# Side-chain changes in a minibinder for Arabidopsis At4g33640

The target is the Costars family protein At4g33640 from Arabidopsis.

Target sequence: MNVDEEIQKLEEEIHRLGSRQTDGSYKVTFGVLFNDDRCANIFEALVGTLRAAKKRKIVAFEGELLLQGVHDKVEITLRPTPPPPQAAAATAASS

Starting binder sequence: SSLYEAVKRYLDYVRERFKYRIYELPRRYRNDLLAIYEVFEEGSLSEKELREIRRRVDEILKEFQ

Folding the sequences together gives this model.
């Protein structure tokens, strides 16, 4: 799986596991991502995927180092993206 | 800094010790070491982060003597 596919999967998993914020971003802790069974099967090197996404400004988190256990509470913020057509139910409800 | 250089020498030793054996480690430890190697090469670590690296590597070595 290439880096672009990994980041796309990362976005999907953060949407599933995280909490939507008022500005449309999503937040999830590193520990929740790392310990999730689906994420464990998708991401062989989760921290590498997170760092690649951070360099592309798709996610944000404090610090450079994410160690399991030590940094479980570090929040990963997924920046707002345009909603997919099916996730645009709020727009349809407004019309 | 002398902490940075001490950790660097420690990590050089650890790389040699584990080599291909890194694949024998539990996922959590393997992921930690791979993350440490990548981040340390980039060189923008605080003193707190350097101490965490040393502590985590000590823990892994202790478990996998």
């Amino acid at each position: 799986m290439n880096v672009d596919e990994e980041i796309q999967k990362l976005e999907e998993e953060i949407h599933r596991l995280g909490s939507r914020q008022t500005d449309g971003s999503y937040k999830v802790t590193f520990g929740v991502l790392f310990n999730d069974d689906r994420c464990a099967n998708i991401f062989e090197a989760l921290v590498g995927t997170l760092r690649a996404a951070k360099k592309r400004k798709i996610v944000a988190f404090e610090g450079e180092l994410l160690l399991q256990g030590v940094h479980d509470k570090v929040e990963i913020t997924l920046r707002p993206t345009p909603p997919p057509p099916q996730a645009a139910a709020a727009t349809a409800a407004s019309s | 800094s002398s902490l940075y250089e001490a950790v660097k020498r420690y990590l050089d030793y650890v790389r040699e010790r584990f080599k291909y054996r890194i694949y024998e480690l539990p996922r959590r430890y393997r992921n930690d070491l791979l993350a440490i190697y990548e981040v340390f090469e980039e060189g923008s670590l605080s003193e707190k982060e350097l101490r965490e690296i040393r502590r985590r590597v000590d823990e892994i070595l202790k478990e996998f003597q």

All structures and binding effects here are computed rather than measured, so they may be mistaken.

## Helix 2 and the target's Phe34 and Gln68

The D32N, E42K variant is predicted to bind less tightly than the starting design, which remains the running best. At the start, binder Asp32 rests against target Leu67 and hydrogen-bonds to the Gln68 backbone, while binder Glu42 forms salt bridges with target Arg51 and Lys55. The variant cannot be placed reliably on the target. A lysine facing those positive residues may be repelled, although the two changes are not separated here.

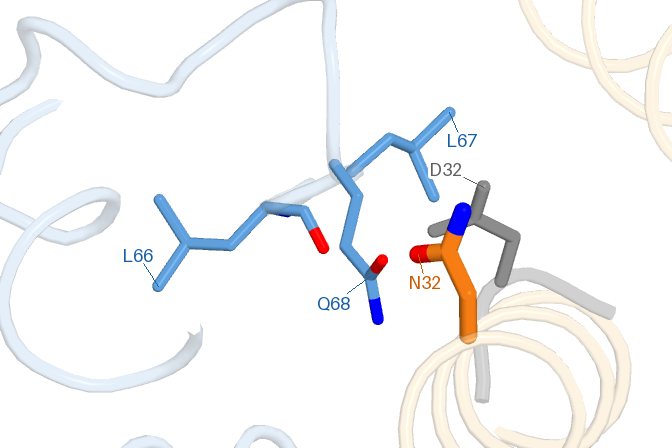
D32N near target Leu66, Leu67 and Gln68, with the old side chain in gray, the new one in orange and target residues in blue. The close-ups each come from a single predicted structure, whose polar contacts are dashed; the description keeps to bonds found in a majority of the models.

If R28E and N31S are built into the binder, the target is expected to find it a tighter partner, and both changes carry forward. Binder Glu28 lies against target Phe34 and Gln68, as the arginine did. Binder Ser31 keeps the asparagine's contact with Phe34 but loses its hydrogen bond to the target's Leu46 backbone, and binder Glu49 loses one to the target's Glu64 backbone. These contacts do not explain the gain.

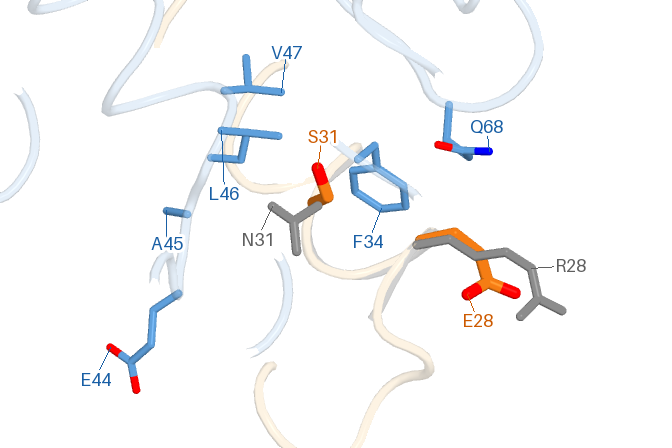
N31S and R28E with target Phe34, Glu44, Ala45, Leu46, Val47 and Gln68.

## Helix 3 and the supporting scaffold

After E49D and I53F, the binder shows a predicted loss in affinity, so neither is kept. Binder Glu49 grazes target Glu64 and Leu65, whereas the shorter aspartate makes no lasting contact. Phenylalanine at binder position 53 meets Leu65 just as isoleucine does, but binder Glu38 stops packing against target Arg51. Shorter reach or added bulk could be shifting the fit.

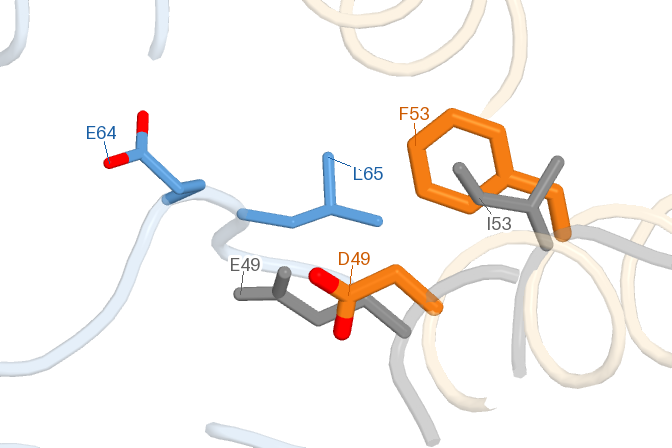
E49D and I53F beside target Glu64 and Leu65.

The Y4R, S46T variant is modelled to bind about as tightly as the running best, which stays in place. Binder position 4 lies in helix 1 and position 46 in a loop. Neither holds a steady contact with the target before or after, which probably accounts for the tolerance.

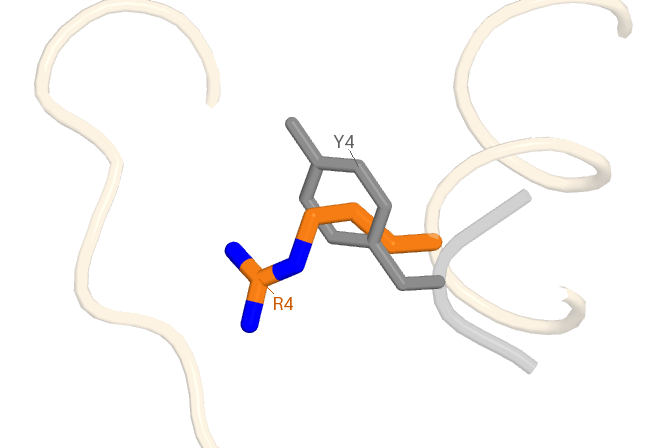
Y4R, with no target residue near enough to draw.

## Along helix 2, from target Phe34 to Arg51

With R27L and E28K, the target is expected to find the binder a far looser partner, and the pair is dropped. Binder Arg27 lies against target Phe34 and Ala40 and hydrogen-bonds to the Phe34 backbone, a bond no leucine side chain can make. Lysine also reverses the charge of binder Glu28, beside target Phe34 and Gln68. Either could matter, but the variant's placement is too uncertain to read new contacts.

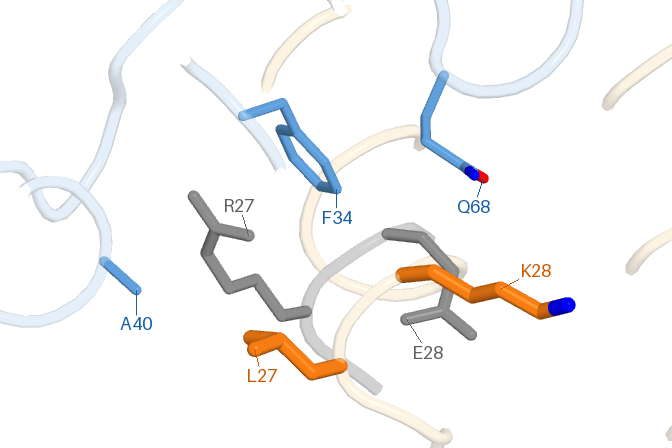
E28K and R27L with target Phe34, Ala40 and Gln68.

After E42Q and I53Y, the binder shows a large loss in computed affinity, and the running best stands. Glutamine removes the charge that binder Glu42 offers to target Arg51 and Lys55, while tyrosine puts a bulky, polar-tipped ring where binder Ile53 meets target Leu65. No dependable bound arrangement emerges, so lost attraction and crowding are only possibilities.

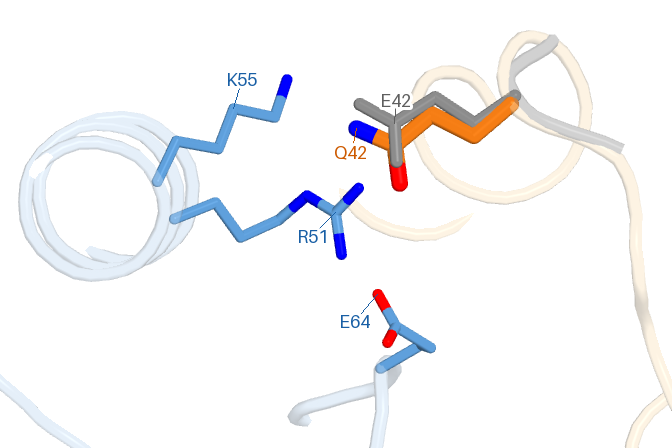
E42Q, with the variant laid onto the earlier design's pose, near target Arg51, Lys55 and Glu64.

The E38D, E42A variant is predicted to bind about as tightly as the running best and is not adopted. Binder Asp38 keeps the salt bridge to target Arg51 without the glutamate's packing. Binder Ala42 only brushes Arg51, giving up the bridges to it and target Lys55, but also removing a negative charge near target Glu64. Those effects may offset each other. Glu42 thus looks dispensable, which casts suspicion on the tyrosine in the previous variant.

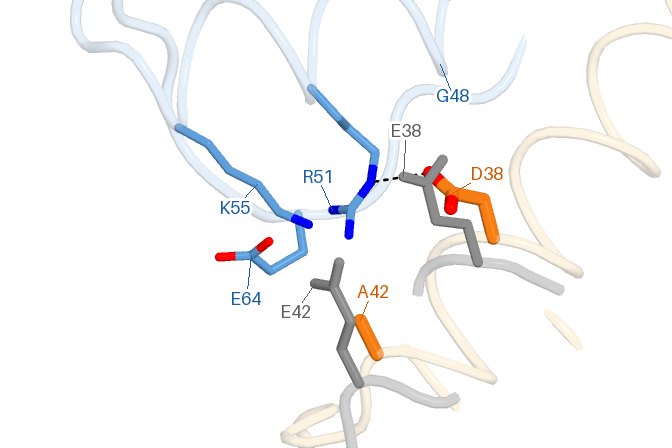
E38D and E42A among target Gly48, Arg51, Lys55 and Glu64.

If D32N and E38M are introduced, the target is expected to find an essentially unchanged partner, and neither carries forward. Binder Asn32 preserves the aspartate's contact with target Leu67 and its bond to the Gln68 backbone. Binder Met38 trades the interaction with target Arg51 for contact with Gly48, and binder Arg56 now reaches target Val70. The tolerance for asparagine suggests that E42K was the liability in the first variant.

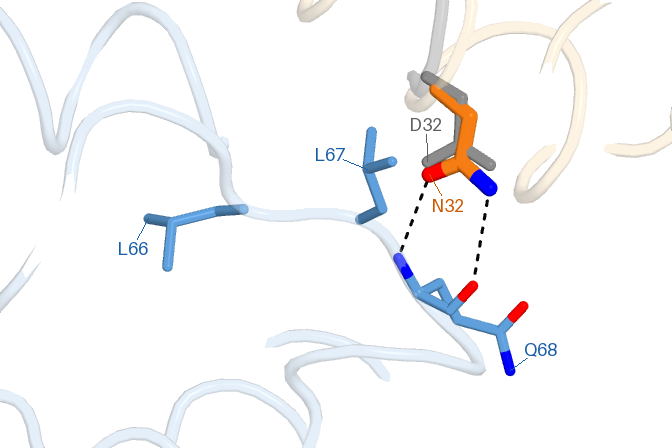
D32N beside target Leu66, Leu67 and Gln68.

## Around the target's Leu65 and Leu67

After V14A and I53M, the binder shows a predicted gain in affinity and becomes the running best. Binder Met53 sits against target Leu65, as isoleucine did, and its flexible, unbranched chain may fit there better than a branched chain or a ring. Binder position 14, in helix 1, has no steady target contact either way, but could contribute through the fold.

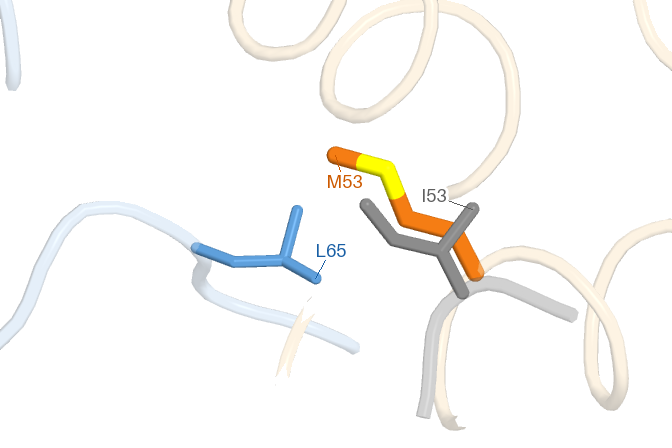
I53M next to target Leu65.

The D32G, V39I variant is modelled to bind far less tightly than the running best and is discarded. Binder Ile39 retains valine's contacts with target Arg51, Glu64 and Leu65. Binder Gly32, however, loses the bond to the target's Gln68 backbone and hardly reaches Leu67, while binder Glu38 loses its packing against Arg51. New hydrogen bonds, from binder Glu52 to target His71 and binder Arg56 to the Gln68 backbone, do not compensate. Glycine, which also tends to destabilize helices, is the likelier cause.

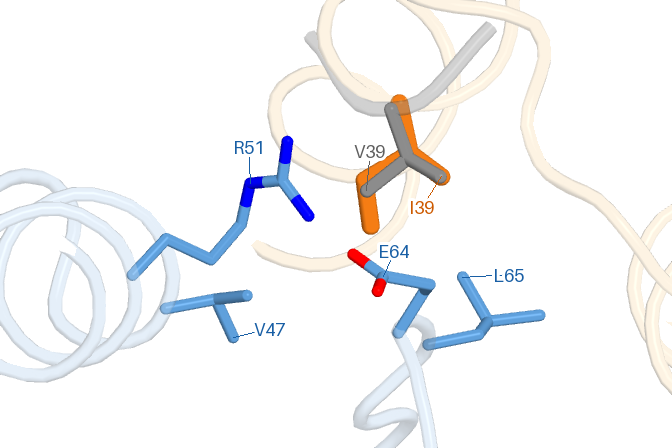
V39I among target Val47, Arg51, Glu64 and Leu65.

## Helix 2 and its surroundings

With E28S and L34K, the target is expected to find the binder a looser partner, so both are left behind. Binder Ser28 still meets target Phe34 and Gln68. Binder Leu34 skims target Ala45, and its lysine replacement skims target Glu44 as well. Such similar contacts offer little explanation, though serine favors a helix less than glutamate does.

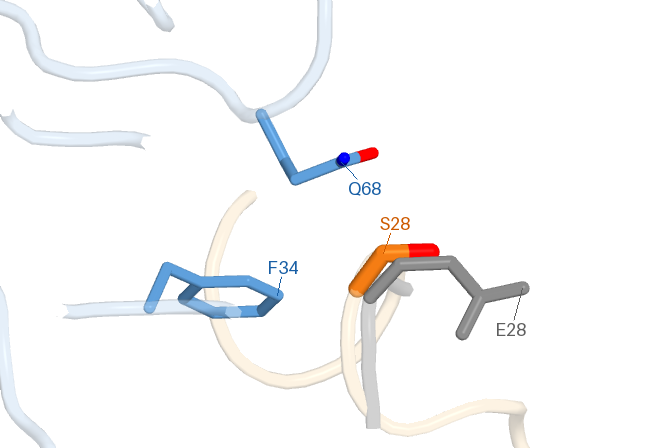
E28S with target Phe34 and Gln68.

After E24K and L50E, the binder shows a large predicted loss in affinity, and the pair is rejected. Neither binder position, 24 in a loop or 50 in helix 3, steadily touches the target before or after. Yet packing disappears between binder Glu38 and target Arg51, and between binder Met53 and target Leu65. Replacing a leucine with a charge may disturb how the helices hold those side chains in place.

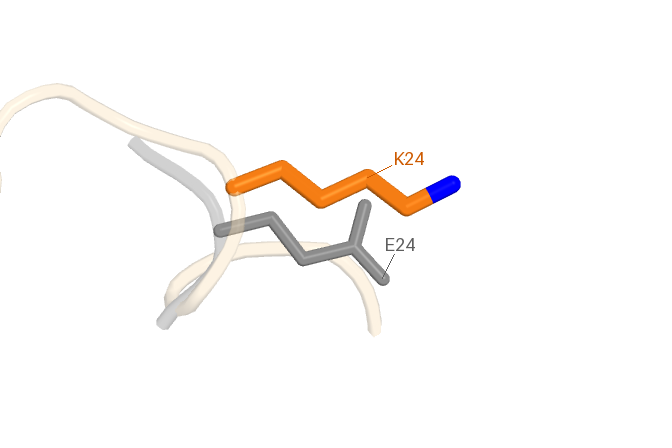
E24K, with no target residue within drawing range.

The E28R, Y37L variant is predicted to bind less tightly than the running best and is set aside. Binder Arg28 keeps the contacts with target Phe34 and Gln68, binder position 37 has no steady contact in either form, and binder Arg56 gains a bond to the Gln68 backbone. The contacts leave the loss unexplained. It fits a preference for glutamate at 28, although that position never changes alone.

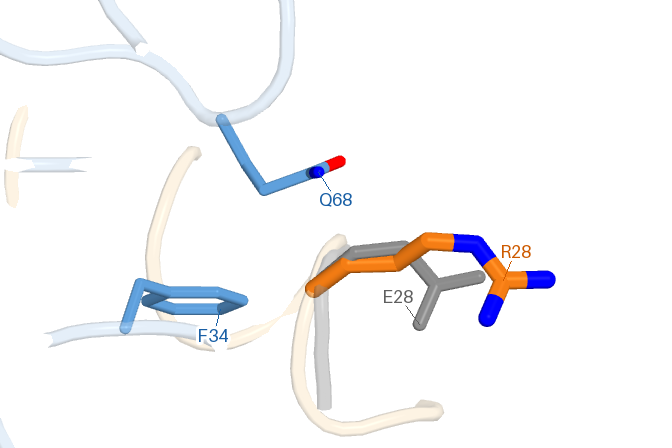
E28R beside target Phe34 and Gln68.

## The binder loop facing target Glu64

If S44E and L45A are engineered into this loop, the target is expected to find a tighter partner, and both join the running best. Binder Glu44 settles against target Glu64, where serine had no lasting contact, while position 45 still has none. Binder Glu49 gains packing against target Glu64 and Leu65 and a hydrogen bond to the Leu65 backbone. Since glutamates do not attract each other, better seating of the loop and adjoining helix is a plausible explanation.

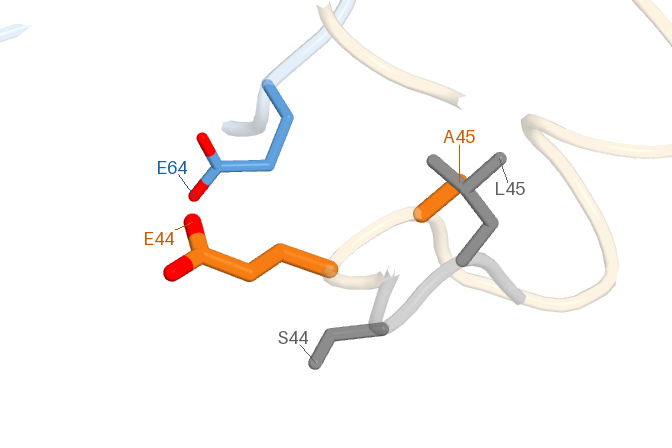
S44E and L45A near target Glu64.

After K8R and G43A, computed affinity is about level with the running best, which is retained. Alanine gives binder position 43 a contact with target Glu64 that glycine lacked, but binder Glu44 loses its own, perhaps an even trade. Binder position 8, in helix 1, makes no steady target contact with either side chain.

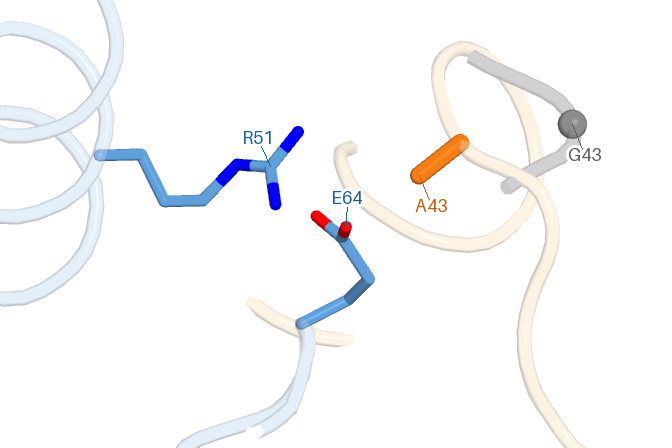
G43A with target Arg51 and Glu64.

The Y37F, G43A variant is also predicted to bind about as tightly as the running best and is not kept. Contact with target Glu64 again passes from binder Glu44 to Ala43. Neither ring at binder position 37 steadily engages the target, so the tyrosine hydroxyl appears to matter little.

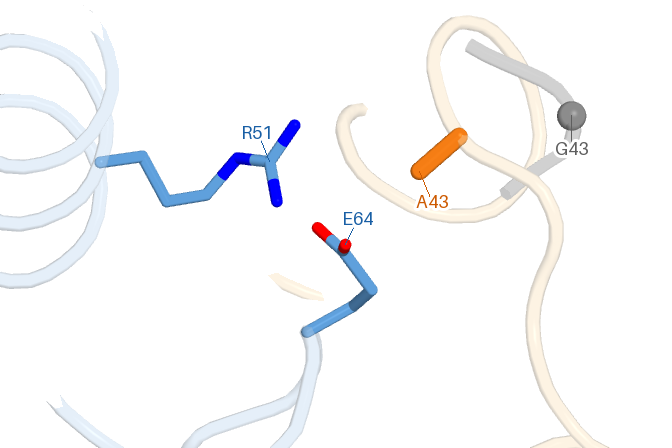
G43A in this variant, near target Arg51 and Glu64.

## The target loop from Glu64 to His71

With E52L and R56Y in helix 3, the target is expected to find much the same partner, and the running best stays. Binder Leu52 exchanges the glutamate's hydrogen bond to target His71 for glancing contacts with Leu65, Leu67, Val70 and His71. Binder Tyr56 keeps the arginine's contact with Leu67, adds Val70, and bonds to the target backbone at Gln68 and Val70. Gains and losses may cancel, and a richer set of contacts need not raise predicted affinity.

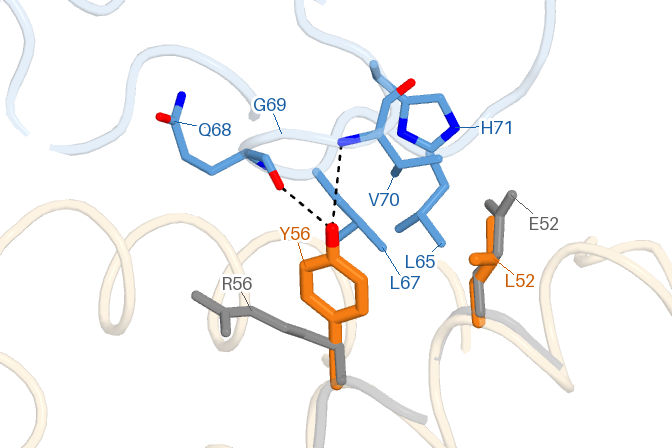
R56Y and E52L along target Leu65, Leu67, Gln68, Gly69, Val70 and His71.

After R27L and V39W, the binder shows a predicted loss in affinity, and neither is retained. Binder Leu27 still touches target Phe34 and Ala40 but lacks the arginine's backbone bond. Binder Trp39 keeps target Arg51 and Glu64 but loses Leu65. Binder Glu44 and Glu49 let go of target Glu64, although binder Tyr23 gains contact with target Glu44. The large ring may push the neighboring loop away, and the missing bond at 27 may add to the cost.

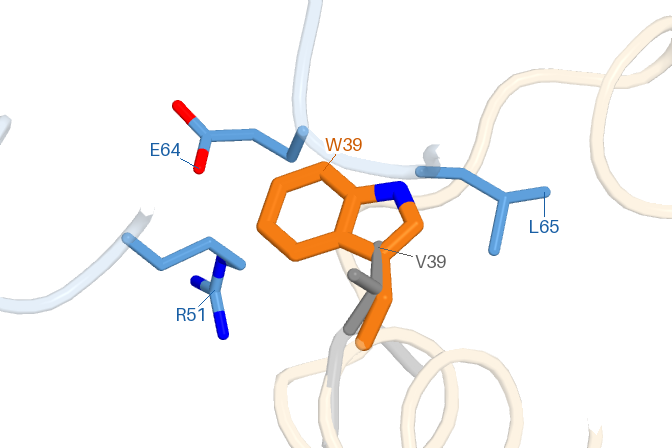
V39W with target Arg51, Glu64 and Leu65.

## The whole interface

The best design overall carries V14A, R28E, N31S, S44E, L45A and I53M. It is predicted to bind far more tightly than the start, with a confidently modelled interface.

Final binder sequence: SSLYEAVKRYLDYARERFKYRIYELPREYRSDLLAIYEVFEEGEASEKELREMRRRVDEILKEFQ

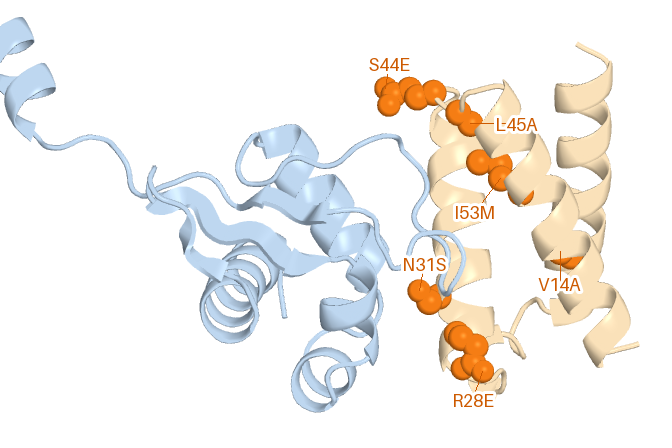
The final complex, with the target in pale blue, the binder in pale orange and side chains that differ from the start as orange spheres.

The predictions favor a nonpolar center of modest bulk: binder Ala35 against target Val47, Ile36 against target Leu67, and Val39 and Met53 against target Leu65. Around target Phe34 they favor binder Arg27, with its backbone hydrogen bond, alongside Glu28 and a small Ser31. Binder position 32 appears to need a side chain that can bond to the target's Gln68 backbone, either aspartate or asparagine.

Near target Glu64 and Leu65, the favored binder has Glu44 and Ala45 in its loop, with Glu49 reaching the target backbone. Binder Glu38 complements target Arg51, and binder Glu42 both Arg51 and Lys55, but each tolerates some substitution, as do binder Glu52 and Arg56.

The predictions argue against binder variants with leucine at 27, glycine at 32, positive charge at 28 or 42, aromatic rings at 39 or 53, or glutamate in place of Leu50. Because every change comes paired with another, each of these preferences remains an inference.